The target is the MULE transposase domain-containing protein from Plectus sambesii.

Target sequence: MNFLLHNSGVDDENRVLMFGTTNSVASLSRSAKIHADGTFRITPAPFKQFYVLHYEENNKLYPGVFVLLPGKTKRLYDKMLQTLQTFCRYEVMSVVTDFEFQAIQSFGDVFGVPVEGCYFHFAQAIMKNA

Starting minibinder, the first template: NKEKITVLGAIILPIASEYDKNGKEISIAYILIILENKKGEIKAPLIPVIYSDDKEVKKFAEKEKKKIVKEYKKKGYKVEVKN

A model of the two together, with the target as the first chain:
Amino acid sequence: MNFLLHNSGVDDENRVLMFGTTNSVASLSRSAKIHADGTFRITPAPFKQFYVLHYEENNKLYPGVFVLLPGKTKRLYDKMLQTLQTFCRYEVMSVVTDFEFQAIQSFGDVFGVPVEGCYFHFAQAIMKNA
Amino acid sequence: NKEKITVLGAIILPIASEYDKNGKEISIAYILIILENKKGEIKAPLIPVIYSDDKEVKKFAEKEKKKIVKEYKKKGYKVEVKN
Repeated sequence: MNFLLHNSGVDDENRVLMFGTTNSVASLSRSAKIHADGTFRITPAPFKQFYVLHYEENNKLYPGVFVLLPGKTKRLYDKMLQTLQTFCRYEVMSVVTDFEFQAIQSFGDVFGVPVEGCYFHFAQAIMKNA
Repeated sequence: NKEKITVLGAIILPIASEYDKNGKEISIAYILIILENKKGEIKAPLIPVIYSDDKEVKKFAEKEKKKIVKEYKKKGYKVEVKN
């Protein structure tokens, strides 16, 4: 099983790591609704944010892609989503994300679909053991 | 000179939860351990775990991280662990 999807490289000043399986990426690509959120509390150095994109299947949410980001700027979210688009074509029709302006803008710009905010933060349940 | 490996971190990835006959939550997760060599190449082993509470899974993740560190040291690696 190849869990590493993407490594932008050690020389990339805006380094991004992405994780998932071929099956979870395929499920994410077919999902009409994508749910995404991130956390800053338990992110491994040198990254600043652990971000997760979920697919919806049978009214349940499943993690599709896990991302380590060096920050939370729109440029970084754009880079993340544009990289994801190199893997496959996404059938997404709407996105639910946390109430973060830069993420809402990025999903809207890159996927061209309605985006709404959500109070609930799934990624905060992810625990880092340091 | 020894080969170098850096442990960037261990991340708990929740997968599923169920309830037993007593209403106790039983959860399944993967522990993702992120390893980087001197060239920036990433290895990310996944270790499955079944757990009942957050303290249990956190202790398991720390134990697995220490185990991988020990294994690499036995192979002659210089091991660095990041926070």

All structures and outcomes here are computed predictions, untested by experiment.

## Design 1

What happens when the binder changes G to E at position 40 and D to G at position 54?

Prediction: Binding is much weaker, and the model cannot place the binder reliably. In the template, the backbone of G40, in strand 4, hydrogen-bonds to target N7 and R15, and a side chain may crowd that close approach. Helix residue D54 has no lasting contact.

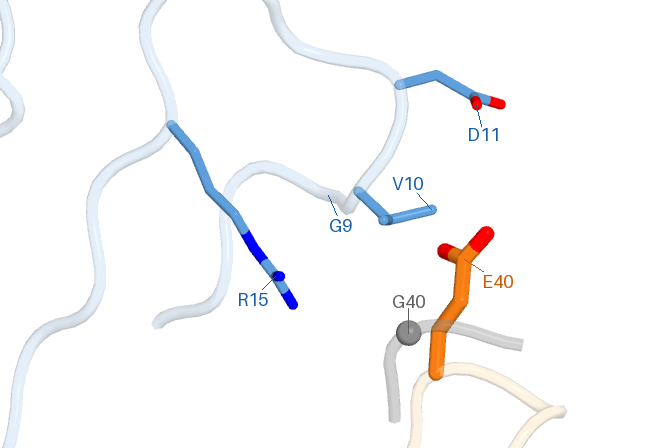
G to E at position 40 near target V10 and R15, with old side chains gray, new ones orange and target residues blue. Each close-up shows one of several predicted models, with close polar atoms joined by dashes; the description keeps to bonds found in a majority of the models.

## Design 2

How does the binder fare with I to K at position 11, L to Y at 32 and I to M at 42?

Prediction: It comes out far behind, with no dependable pose. All three original strand residues touch nonpolar target groups: I11 meets P44 and F50, L32 meets F3 and F19, and I42 meets L4 and L17. Added charge or bulk may suit this surface poorly.

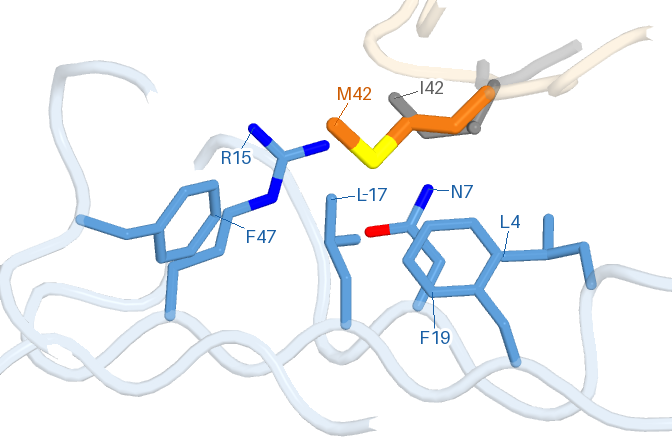
I to M at position 42, overlaid on the template's pose, near target L4 and L17.

## Design 3

What follows from L to F at position 32, I to V at 34 and A to G at 61?

Prediction: The modelled interaction gets weaker. In strand 3, F32 keeps target F3 and F19 and adds F50, while V34 still touches F19. These contacts do not explain the loss, though glycine at 61 could loosen the binder's helix.

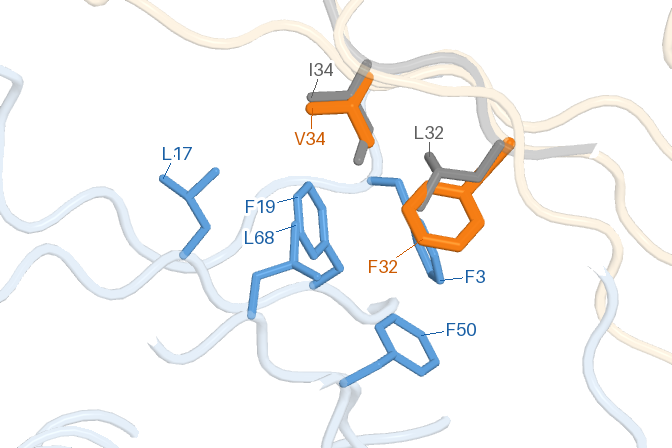
L to F at position 32 and I to V at 34, near target F3, F19 and F50.

## Design 4

What about D to S at position 54, E to S at 62 and K to G at 65?

Prediction: Binding is about the same, and the template stays. None of these helix positions holds the target before the edits, and afterwards S62 only grazes target N129, which probably explains the tolerance.

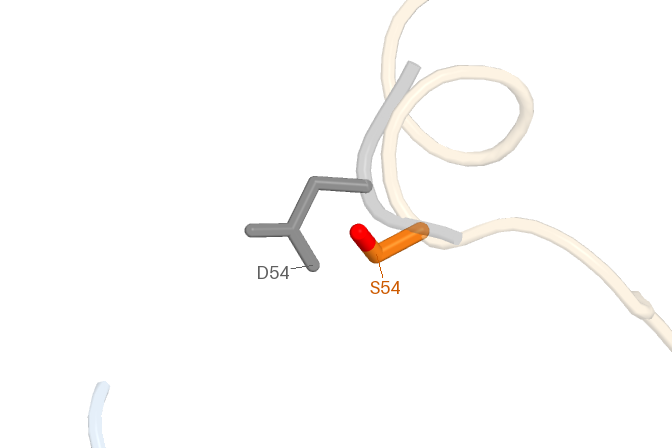
D to S at position 54, with no target residue close enough to draw.

## Design 5

What is the effect of I to L at position 11, L to F at 46 and Y to F at 51?

Prediction: Binding is stronger, and this becomes the template. L11 keeps target P44 and F50 and also reaches F19 and L68. Loop residue F46 retains target M1 and F3, while F51 stays off the interface.

The pose shifts, adding a backbone hydrogen bond from binder L8 to target A45, a contact from Y30 to target F3 and a salt bridge from D54 to target R41. Broader nonpolar contact may help, but no single edit can be credited.

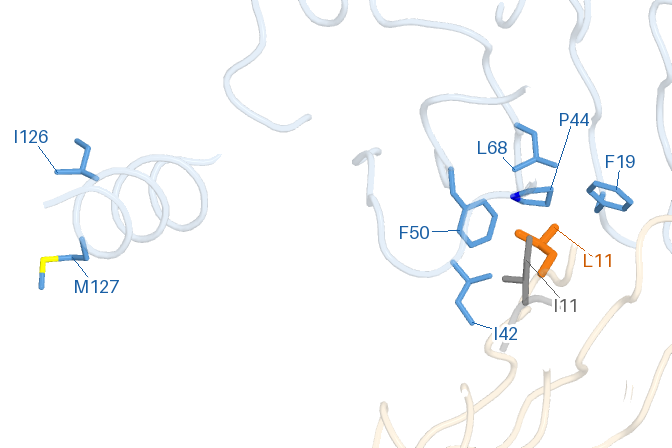
I to L at position 11, near target F19, P44, F50 and L68.

## Design 6

How do K to V at position 58 and N to Q at 83 affect the binder?

Prediction: The design comes out ahead, and both edits enter the template. Helix position 58 gives up its contact with target I42. At the chain's end, Q83 brushes target T43 and P44 as well as A45. Such light contacts leave the gain unexplained.

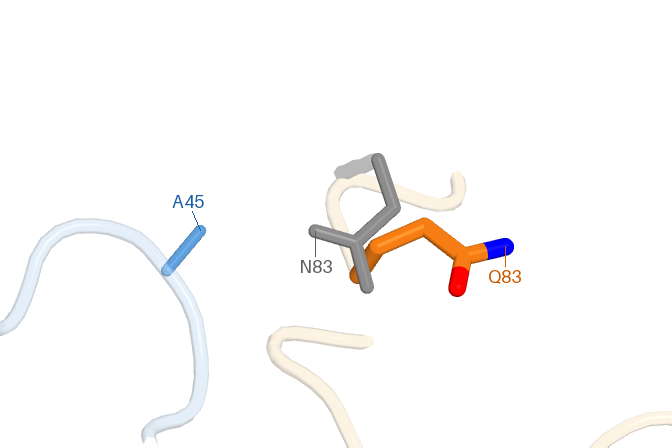
N to Q at position 83, near target A45.

## Design 7

What results from A to G at position 10, L to K at 13 and I to Y at 42?

Prediction: The modelled interaction gets much weaker, and the pose is uncertain. Binder L13, in strand 2, normally rests among target F3, F50 and F66, a costly place to bury a charge. Y42 may also be too large beside target L4 and L17. Loop residue A10 makes only glancing contacts.

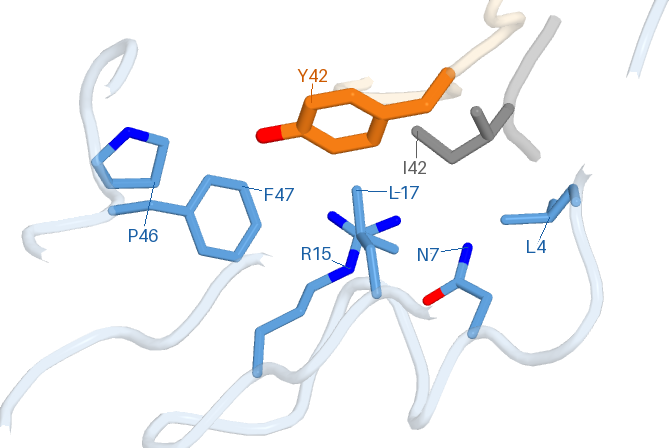
I to Y at position 42, near target L4 and L17.

## Design 8

Where do L to E at position 13, Y to F at 30 and D to N at 54 leave the binder?

Prediction: It falls far behind the template. In a shifted pose, E13 hydrogen-bonds to target H54 and touches V52, P63 and F66, but loses F3 and F50. Binder F30 also loses target F3, the L8 backbone bond disappears, and N54 hardly meets the target. The new polar bond seems a poor trade for contact with aromatic rings.

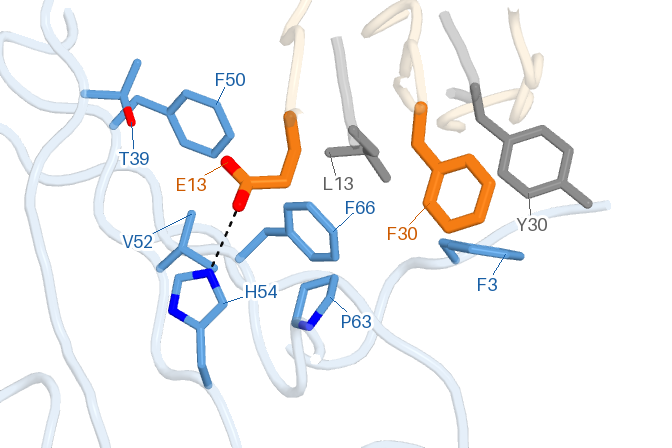
L to E at position 13 and Y to F at 30, near target F3, F50, H54 and F66.

## Design 9

What happens with I to L at position 12 and G to Y at 40?

Prediction: Binding is far weaker, and no reliable pose emerges. Binder I12 only skims target F50, so the likelier cause is a large ring where G40 bonds to target N7 and R15.

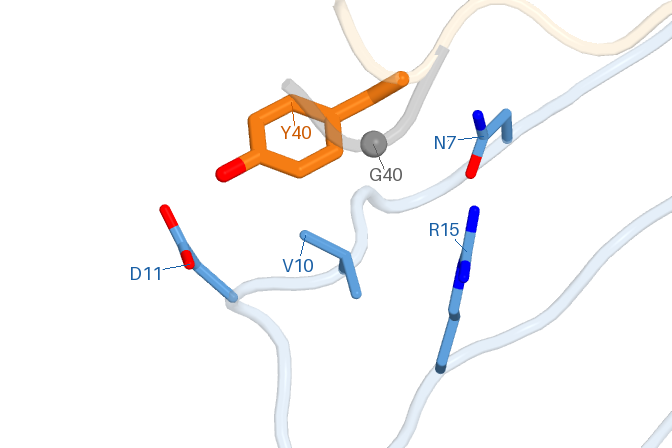
G to Y at position 40, near target N7 and R15.

## Design 10

How does the binder respond to P to S at position 14, E to R at 36 and E to Q at 41?

Prediction: It comes out well behind, without a trustworthy pose. Binder E36, in strand 3, forms a salt bridge with target R15, which arginine would be expected to repel. Serine also removes the P14 ring that lies against target F66 and I126. E41 is marginal to the interface.

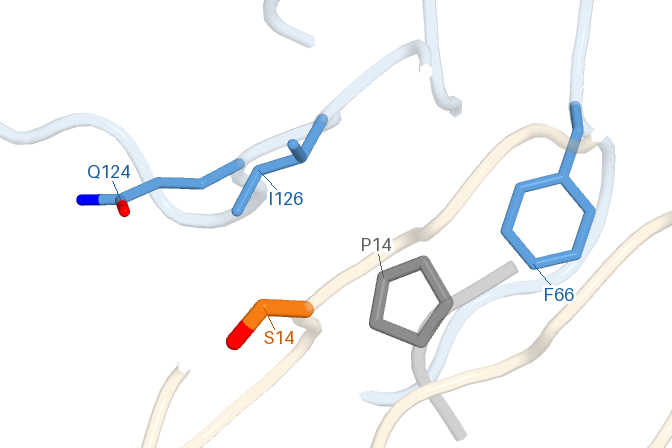
P to S at position 14, near target F66 and I126.

## Design 11

What comes of I to M at position 12 and L to F at 13?

Prediction: The modelled interaction weakens sharply. The pose moves and M12 reaches target I126. F13 keeps target F3 and F66 but loses F50, and binder L11 loses target L68. Nonpolar character alone seems insufficient at 13, where a ring may fit less well than leucine.

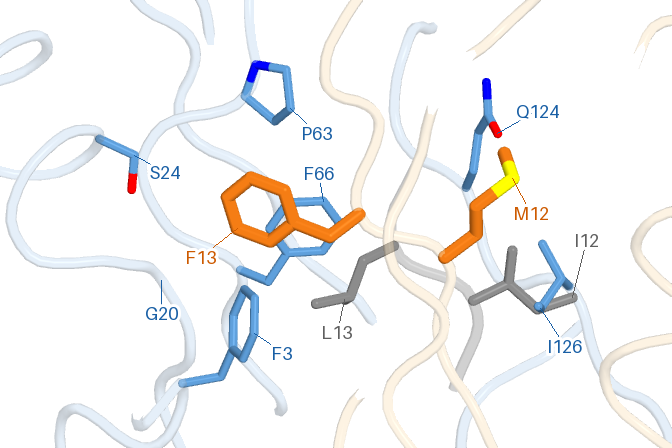
L to F at position 13 and I to M at 12, near target F3, F66 and I126.

## Design 12

What do F to W at position 46 and Q to F at 83 do?

Prediction: Binding is much weaker. W46 keeps target F3 but loses M1, while F83 settles against target T43 and P44. Tryptophan may be too bulky for this loop site, though either edit could be responsible.

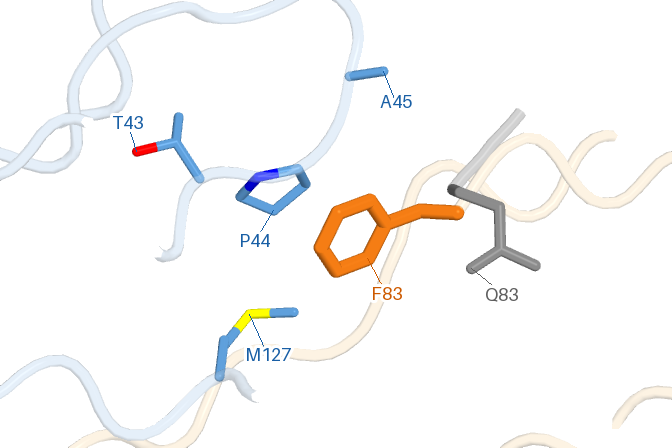
Q to F at position 83, near target T43 and P44.

## Design 13

What is the outcome of G to L at position 40, V to L at 58 and Q to W at 83?

Prediction: The design lands far behind, and its placement is unclear. Binder V58 and Q83 have little or no target contact to lose. Suspicion again falls on a side chain obstructing the G40 backbone bonds to target N7 and R15.

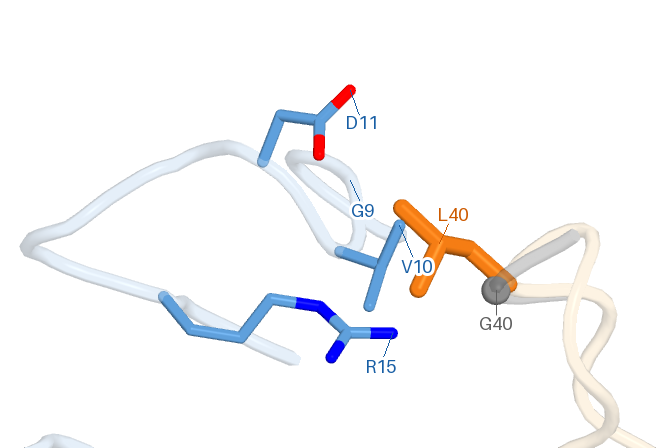
G to L at position 40, overlaid on the template's pose, near target V10 and R15.

## Design 14

How does the binder do with L to K at position 8, A to P at 10 and F to L at 46?

Prediction: The modelled interaction gets stronger, and this is the new template. The restored L46 touches target M1, F3 and T21 and forms a backbone hydrogen bond with M1, perhaps because a smaller side chain lets the loop come closer. K8, in strand 1, bonds to the backbone of target A45, while P10 has no lasting contact.

As the pose shifts, binder I15, A16 and Y30 gain target P63, Y62 and F66 respectively, and L11 loses target F19 and L68. The credit belongs to the edits as a group.

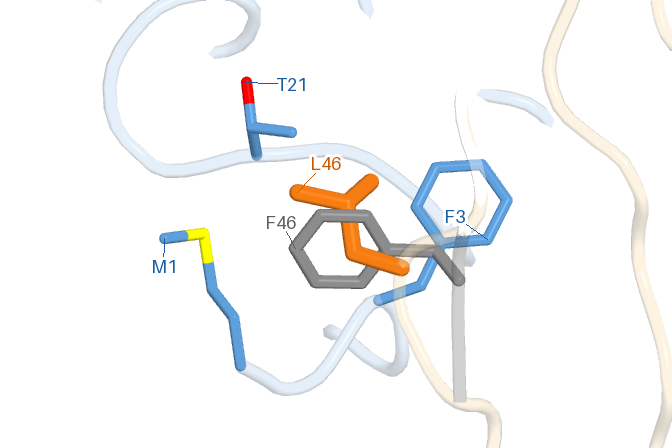
F to L at position 46, with the old binder overlaid on the new pose, near target M1, F3 and T21.

## Design 15

What about L to N at position 11, S to D at 27 and K to D at 73?

Prediction: The design comes out roughly level, so the template is kept. N11 touches target P44 and F50 just as leucine does, suggesting that size matters more here than nonpolar character. Binder positions 27 and 73 remain off the interface.

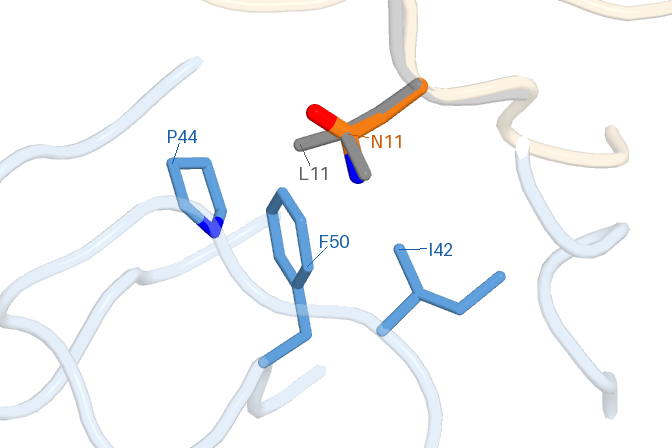
L to N at position 11, near target P44 and F50.

## Design 16

What follows from Y to F at position 19, A to R at 44 and L to E at 46?

Prediction: Binding is far weaker, with no credible pose. In the template, loop residue A44 touches target F19 and hydrogen-bonds through the backbone to N2 and F3, and L46 lies against target M1 and F3. Large or charged replacements probably disrupt this snug, nonpolar fit. Y19 has no lasting contact.

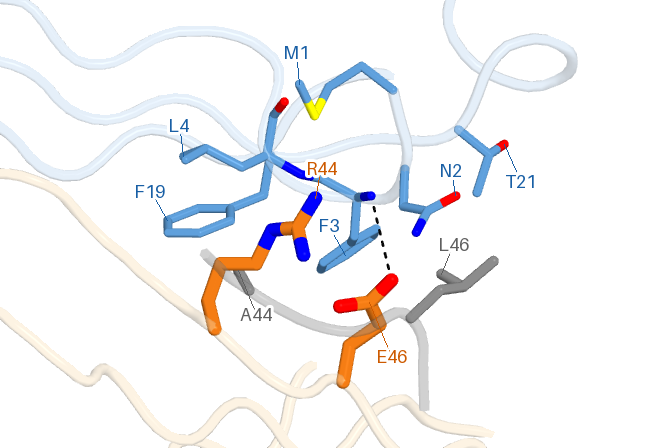
A to R at position 44 and L to E at 46, near target M1, F3 and F19.

## Design 17

What is the effect of L to W at position 11, P to A at 14 and A to G at 44?

Prediction: The modelled interaction gets much weaker, and the model cannot settle on a pose. W11 may overfill the space by target P44 and F50, and G44 lacks the methyl group that meets target F19. Binder P14 touches the target only lightly but may help shape its strand.

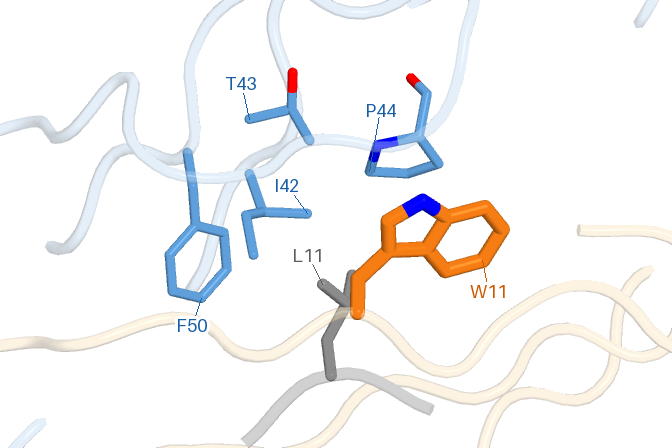
L to W at position 11, near target P44 and F50.

## What the target wants

Design 14 is the best overall, with a confidently modelled interface and predicted binding far stronger than at the start.

Its sequence: NKEKITVKGPLILPIASEYDKNGKEISIAYILIILENKKGEIKAPLIPVIFSDDKEVVKFAEKEKKKIVKEYKKKGYKVEVKQ

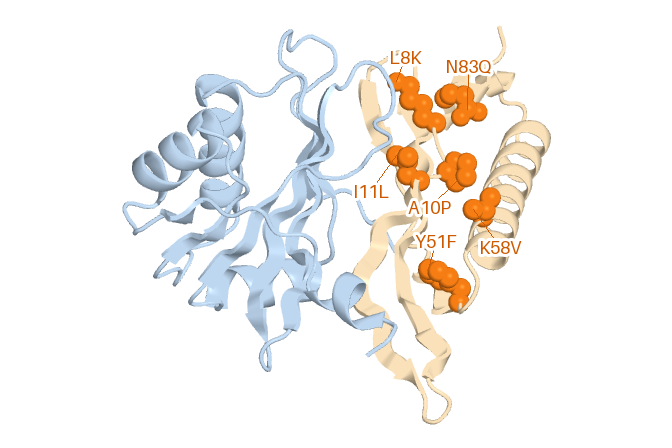
The final complex, with the target pale blue, the binder pale orange and side chains that differ from the start as orange spheres.

Every design combines edits, so preferences at single positions are inferences. The predictions favor medium-sized aliphatic side chains against the target's aromatic patch of F3, F19, F40, F50 and F66, supplied by binder L13, L32 and I34 and supported by Y30. They also favor I42 against target L4 and L17, and leucine at 46 beside target M1 and F3, where phenylalanine is tolerated. Position 11 accepts a medium-sized residue, even asparagine.

Around this core, the predictions favor small residues where the backbone bonds to the target: G40 at N7 and R15, and A44 at N2 and F3. They also favor keeping acidic E36 opposite target R15. They disfavor any side chain at 40, charge at 13, 44 or 46, lysine at 11, rings at 13, 32 or 42, and tryptophan at 11 or 46.